Engineer: The target is a cupin domain-containing protein from an unclassified Mesorhizobium, possibly just one domain of it: MNLRKTAQTIRSNGATLWKTPQGSEAKLVASTSGRTMFEMWSWTIAPGDVHWSDAHSRGARELVSVLRGSLKVTVGSETMILQAGEAARLLTDQPHSYAAADDHAVAFSMAVLERSEET

The starting minibinder is: MLSNEEKVEKIKEVLEELVKEVKELRKRKGKKVSPEFLQSLEFILDIFKEIDNLDEISDEKFEMLVNRLKFAGNPLAKEAYKKIEEILKQ

Predicted structure:
């Protein structure tokens, strides 16, 4: 991709890429890429909703930081509950899921690191 | 050479085909693609449907959306990304 860019700082408006009738939402806030892609996401998940994610590329990792509520994270067969103010590193090159851990909505930030499988 | 109007129309076609292919993949026994991934592709397609010319989308937003295809870990999405790259060279 040969786009002409000279700006040192570029504002991002983001894009919502997942949404439910219950009000759950995942917004890709900003990204940058080269051989490695970095993404920042903003999430809200309503109680009862689950976001199922396919395995990302080999070596993919995510960091999550819970802002409000409690997050239930499942990666492969492992489950972890994170309270507001807590964070975790996830090895997301396997199937994983996010859900509110209780009857309140959860809000969390996510950073994604993925490598290009170059040829 | 394609105009930026022609390029965006061809990109919409690639994305429409991708959505169709992923829907068919999900119907197969042993589904490997989440409904959430399909929805993300539908959102991307809808964003492109709201424009008629590549000049209507910032380079930053274009790259952000198209990189979802490149890094998805899905062969159909990677193929669609390559088709988009070829369109941009036209």
């Amino acid at each position: 991709m040969n786009l002409r860019k000279t700006a040192q700082t570029i504002r991002s408006n983001g894009a919502t890429l997942w949404k439910t009738p219950q009000g759950s939402e995942a917004k890709l806030v900003a990204s940058t890429s080269g051989r490695t892609m970095f993404e920042m996401w903003s999430w809200t998940i309503a109680p009862g909703d689950v976001h199922w994610s396919d395995a990302h590329s080999r070596g993919a990792r995510e960091l999550v930081s819970v802002l409000r509520g409690s997050l239930k994270v499942t990666v492969g067969s492992e489950t972890m509950i994170l309270q507001a103010g807590e964070a975790a590193r996830l090895l997301t090159d396997q199937p994983h899921s996010y859900a509110a851990a209780d009857d309140h909505a959860v809000a969390f930030s996510m950073a994604v690191l993925e490598r290009s499988e170059e040829t | 050479m394609l105009s930026n109007e022609e390029k965006v129309e061809k990109i919409k076609e690639v994305l429409e085909e991708l959505v169709k292919e992923v829907k068919e993949l999900r119907k197969r026994k042993g589904k490997k693609v989440s409904p959430e991934f399909l929805q993300s592709l539908e959102f991307i397609l809808d964003i492109f449907k709201e424009i008629d010319n590549l000049d209507e989308i910032s380079d930053e937003k274009f790259e952000m959306l198209v990189n979802r295809l490149k890094f998805a870990g899905n062969p159909l999405a990677k193929e669609a990304y390559k088709k988009i790259e070829e369109i941009l060279k036209q």

Analyst: Every structure and outcome here is a computed prediction, untested by experiment.

Engineer: The first step is p.Glu36Leu. In the binder's second helix, Glu36 lies against target Trp18, His51 and Trp52 and hydrogen-bonds to the Trp52 backbone. Does the swap improve predicted binding?

Analyst: No, it makes it far worse, leaving no reliable placement on the target. Leucine could suit aromatic neighbours, but its side chain cannot hydrogen-bond, which probably matters here.

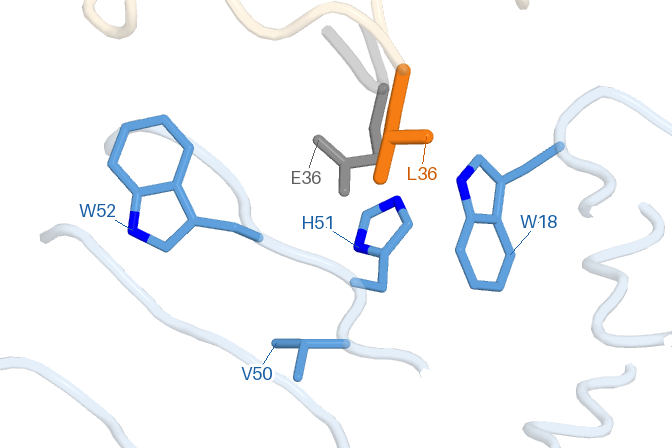
Binder p.Glu36Leu beside target Trp18, His51 and Trp52, with the old side chain gray, the new one orange and target residues blue. Throughout, dashed lines are the polar contacts of just the one model drawn; a bond that most other predictions lack is treated as absent in the text.

Engineer: Is p.Gly73Ala expected to increase affinity? Gly73 sits in a binder loop without steady target contact.

Analyst: Yes, an increase is expected, and this becomes the baseline. Ala73 meets target His56, and binder Phe71 gains target Thr36, though binder Tyr81 and Leu88 leave target Met1. The methyl group may fill a small gap or steady the loop.

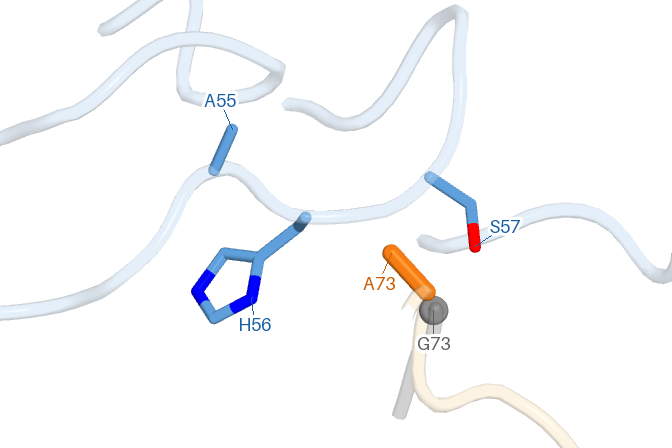
Binder p.Gly73Ala near target Ala55, His56 and Ser57.

Engineer: Phe37, in the second helix, only grazes target Asp54. Can I order p.Phe37Tyr without worrying about losing binding?

Analyst: Going by the prediction, yes: binding should improve, so it joins the baseline. Tyrosine adds a hydroxyl but still only grazes Asp54, so the contacts don't explain the gain.

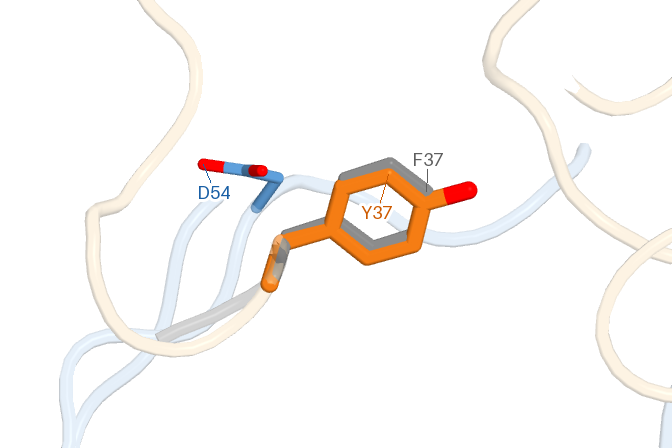
Binder p.Phe37Tyr near target Asp54.

Engineer: Further along that helix, Phe43 covers the target strand from Thr16 to Lys19. Does p.Phe43Gln improve modelled binding?

Analyst: No, it's roughly neutral, and the baseline stays. Gln43 touches only target Leu17, which suggests the ring's wider coverage contributes little.

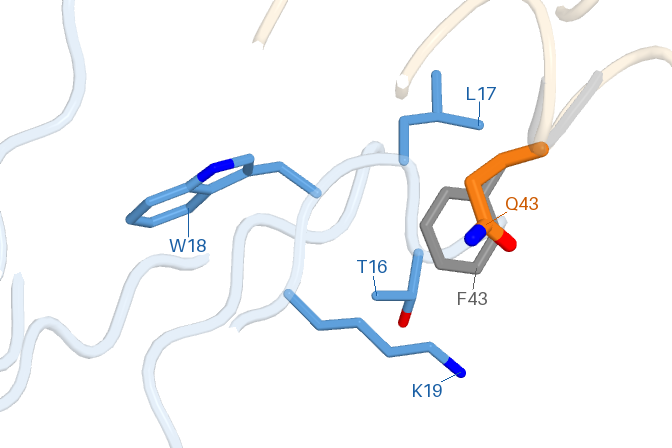
Binder p.Phe43Gln against target Thr16 through Lys19.

Engineer: Binder loop residue Ser34 hydrogen-bonds to target Asp54 and the Trp52 backbone. Is p.Ser34Asn expected to raise affinity?

Analyst: No, a decrease is expected, so it is dropped. Asn34 rests on Trp52 and still bonds to Asp54, but the bonds involving either backbone disappear. Binder Arg68 and Phe71 also lose some packing. Serine's short reach probably fits this spot better.

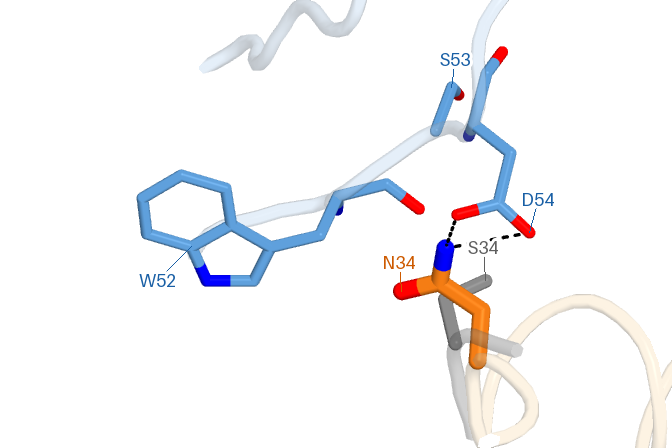
Binder p.Ser34Asn beside target Trp52, Ser53 and Asp54.

Engineer: Can I order p.Leu65Ile without losing binding? Leu65, in the third helix, just brushes target Ala15.

Analyst: Predicted binding holds steady, and the baseline keeps leucine. Ile65 has no lasting target contact, so that light touch seems dispensable.

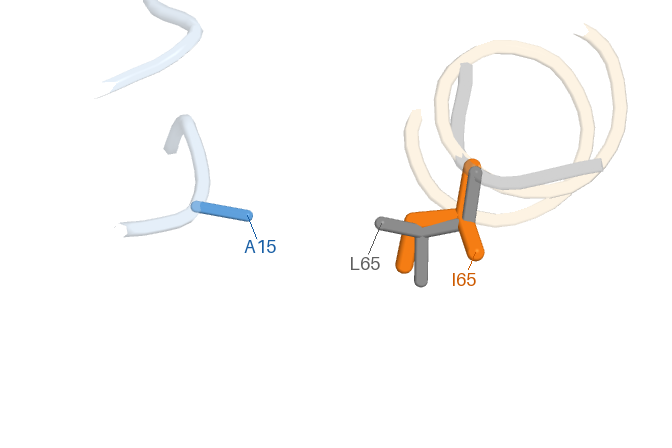
Binder p.Leu65Ile near target Ala15.

Engineer: Next is p.Val8Leu/p.Phe43Glu/p.Asp46Thr. Phe43 covers target Thr16 through Lys19, while Val8 in the first helix and Asp46 in the second make no steady contact. Does this improve computed binding?

Analyst: No, it makes it worse, and none is kept. Glu43 touches only Leu17, and the other two remain off the target. Glutamine lost the same contacts harmlessly, so the cost may come from placing a charge beside leucine, or from the accompanying swaps.

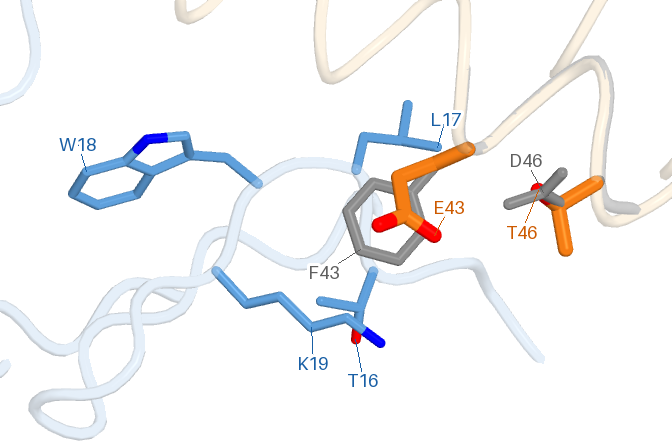
Binder p.Phe43Glu and p.Asp46Thr near target Thr16 through Lys19.

Engineer: Is p.Glu36Tyr/p.Phe43Asp/p.Phe71Thr expected to increase affinity? Glu36 holds the target's aromatic patch and Phe43 its Leu17 strand. Phe71, in the third helix, contacts target Ser33, Thr36, Met37 and Glu114 through Ser116.

Analyst: No, a large decrease is expected, with no dependable bound structure, so the baseline stands. Replacing Glu36 was already costly alone, but this step cannot apportion blame.

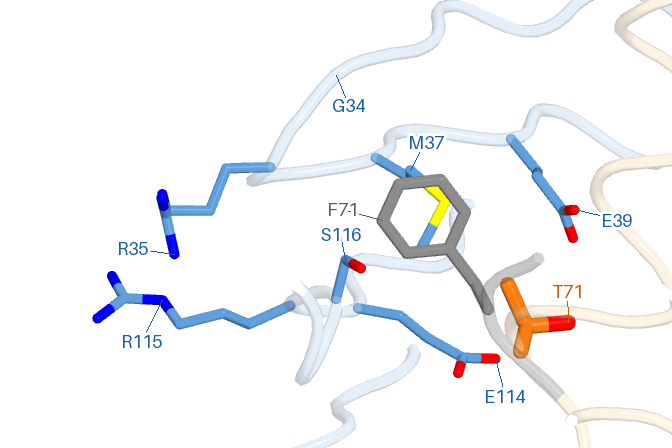
Binder p.Phe71Thr near target Met37 and Glu114 through Ser116.

Engineer: Arg68, in the third helix, lies against target Leu17, Leu28 and Trp41 and forms a salt bridge with Glu39. Can I safely order p.Arg68His?

Analyst: No, predicted binding drops sharply, so arginine stays. His68 retains Leu17 and Trp41 but loses Leu28 and the salt bridge, and hydrogen bonds shift at binder Ser34 and Asn67. Histidine is shorter and mostly uncharged, so it probably cannot both span the hydrophobic patch and pair with the acid.

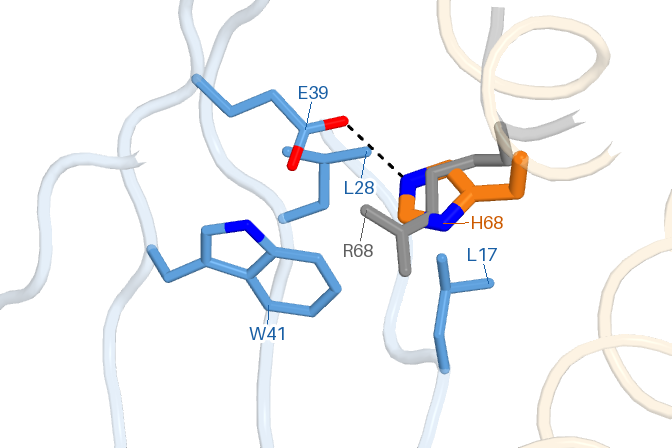
Binder p.Arg68His among target Leu17, Leu28, Glu39 and Trp41.

Engineer: Now p.Gln39Glu/p.Met64Phe/p.Arg68Ile. Binder Gln39, in the second helix, touches target Trp18 and hydrogen-bonds to the Lys19 backbone. Met64, in the third, meets target Gly14, Leu28 and Ala30, and Arg68 has its salt bridge. Does modelled binding improve?

Analyst: No, it gets far worse, with no trustworthy binding position, and the set is discarded. Isoleucine cannot form the salt bridge, glutamate lacks glutamine's donor group, and phenylalanine may crowd its site. Any of these could contribute.

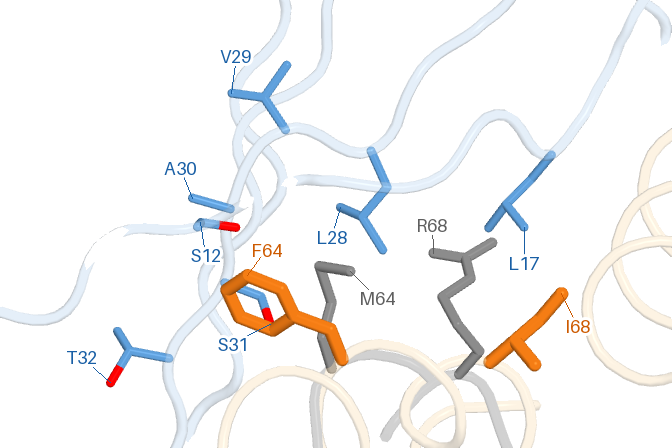
Binder p.Met64Phe and p.Arg68Ile, laid onto the earlier design's pose, near target Leu17, Leu28 and Ala30.

Engineer: Is p.Leu41Ile/p.Arg68Lys/p.Ala73Gly expected to raise affinity? Binder Leu41, in the second helix, has no steady target contact, Arg68 pairs with target Glu39, and Ala73 touches target His56.

Analyst: No, a decrease is expected, and the baseline holds. Lys68 keeps the salt bridge and Leu17 but loses Leu28 and Trp41. Gly73 gives up His56, and Ile41 stays off the target. Charge alone may not replace arginine, though undoing the helpful alanine could also explain the drop.

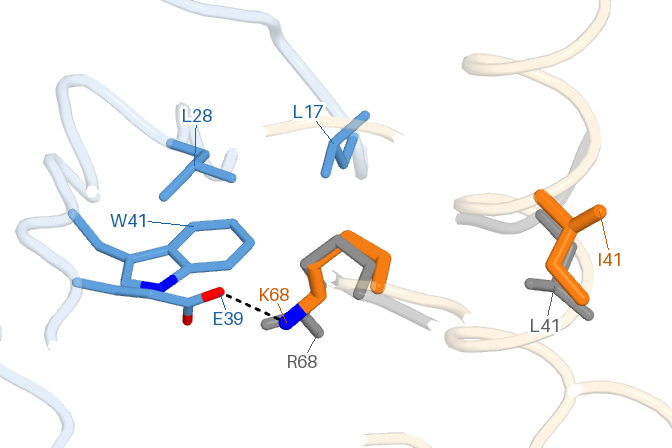
Binder p.Arg68Lys and p.Leu41Ile, with target Leu17, Leu28, Glu39 and Trp41.

Engineer: Can I order p.Phe43Leu/p.Ser58Pro/p.Val66Leu without losing binding? Phe43 covers the Leu17 strand, while loop residue Ser58 and third-helix Val66 make no steady target contact.

Analyst: Yes, predicted binding improves, and all three enter the baseline. Leu43 touches only target Leu17, Pro58 skims target Asn13, and Leu66 stays clear. Proline may stiffen the loop and leucine favors helices more than valine does, but no single swap can take the credit.

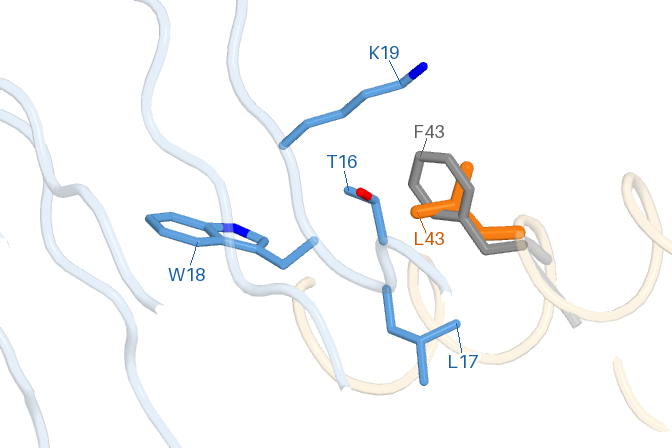
Binder p.Phe43Leu against target Thr16 through Lys19.

Engineer: Phe62, in the third helix, rests on target Met1. Does p.Phe62Leu improve predicted binding?

Analyst: No, it makes it worse, so phenylalanine stays. Leu62 loses Met1 and binder Ala73 loses His56, although binder Glu63 gains a hydrogen bond to target Ser33. The ring may be needed to reach Met1 or support the binder's own packing.

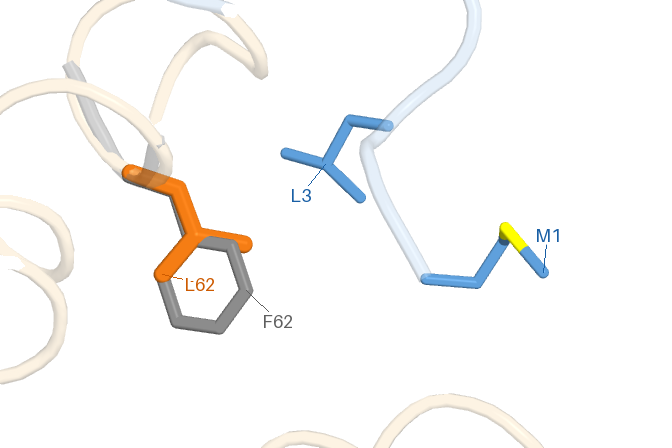
Binder p.Phe62Leu near target Met1 and Leu3.

Engineer: Is p.Gln39Leu expected to increase affinity? Binder Gln39 touches target Trp18 and bonds to the Lys19 backbone.

Analyst: No, a large decrease is expected, and it is left out. Leu39 keeps Trp18 but loses the hydrogen bond, and the third helix rearranges its contacts around target Ser31 and Ser33. That bond probably helps position the binder.

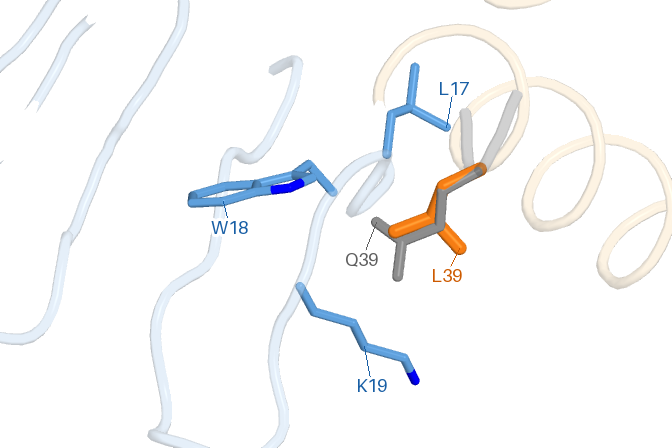
Binder p.Gln39Leu beside target Leu17, Trp18 and Lys19.

Engineer: What about ordering p.Gln39Leu/p.Glu60Asp/p.Phe71Trp? Gln39 bonds to target Lys19, and third-helix Glu60 touches Ile10 and bonds to Ser12. Phe71 now contacts target Ser33, Met37, Arg115 and Ser116, with a backbone bond to Ser57.

Analyst: Predicted binding drops, so the baseline remains. Leu39 again lacks its bond, Asp60 bonds to target Asn13 instead of Ser12, and Trp71 adds Thr36 and Glu114 but loses Ser57. The drop is milder than with p.Gln39Leu alone, so the other swaps may compensate, though neither is isolated.

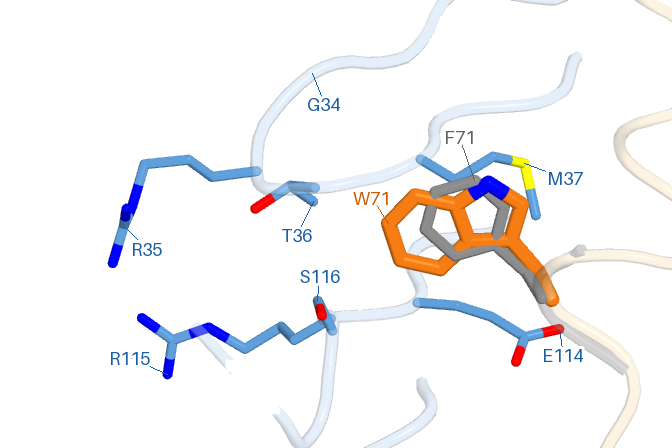
Binder p.Phe71Trp near target Thr36, Met37 and Glu114 through Ser116.

Engineer: Does p.Leu43Phe/p.Lys61Leu/p.Phe62Tyr improve computed binding? Leu43 touches target Leu17, third-helix Lys61 hydrogen-bonds to the target's Gly14 backbone, and Phe62 rests on Met1.

Analyst: No, it makes it worse, and none is carried forward. Phe43 regains Thr16 through Lys19, but Leu61 only brushes Gly14 and Ala15, and Tyr62 loses Met1. Those losses plausibly outweigh the wider coverage.

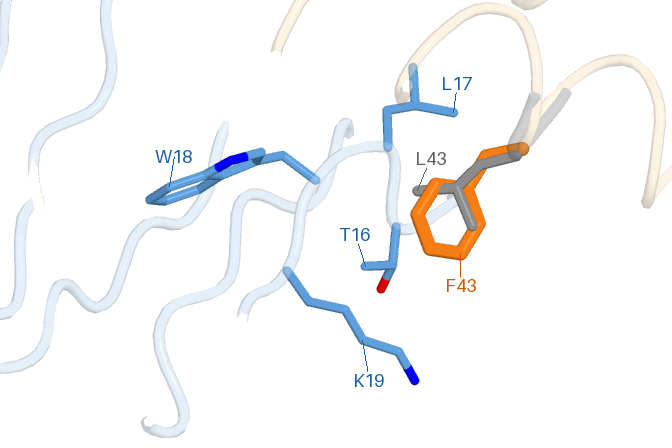
Binder p.Leu43Phe against target Thr16 through Lys19.

Engineer: Which design comes out best?

Analyst: The one carrying p.Phe37Tyr/p.Phe43Leu/p.Ser58Pro/p.Val66Leu/p.Gly73Ala. It has a confidently modelled interface and is predicted to bind far better than the start.

Its sequence is: MLSNEEKVEKIKEVLEELVKEVKELRKRKGKKVSPEYLQSLELILDIFKEIDNLDEIPDEKFEMLLNRLKFAANPLAKEAYKKIEEILKQ

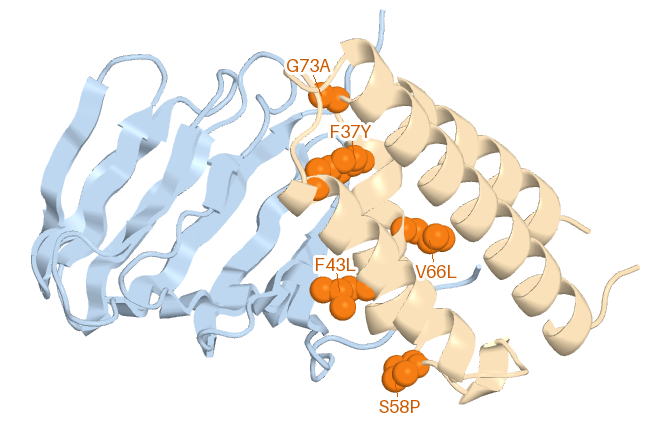
The final complex, with the target pale blue, the binder pale orange and side chains that differ from the start as orange spheres.

Engineer: What does this target want from a binder?

Analyst: The predictions favor side chains that pack while making a precise polar contact: binder Glu36 at target Trp52, Gln39 at Trp18 and Lys19, and Arg68 across the hydrophobic patch to target Glu39. They also favor a small Ser34 by target Asp54, Ala73 against His56, Phe62 at Met1 and, for unclear reasons, Tyr37.

Binder Glu60, Lys61, Met64 and Phe71 also line the interface, but changed only in combinations, so their requirements are less certain. Position 43 accepts phenylalanine, glutamine or leucine against target Leu17, while acids there appear only in poorer designs. Above all, the predictions argue against shortening Arg68 or trading the hydrogen bonds at binder positions 36 and 39 for purely hydrophobic contact.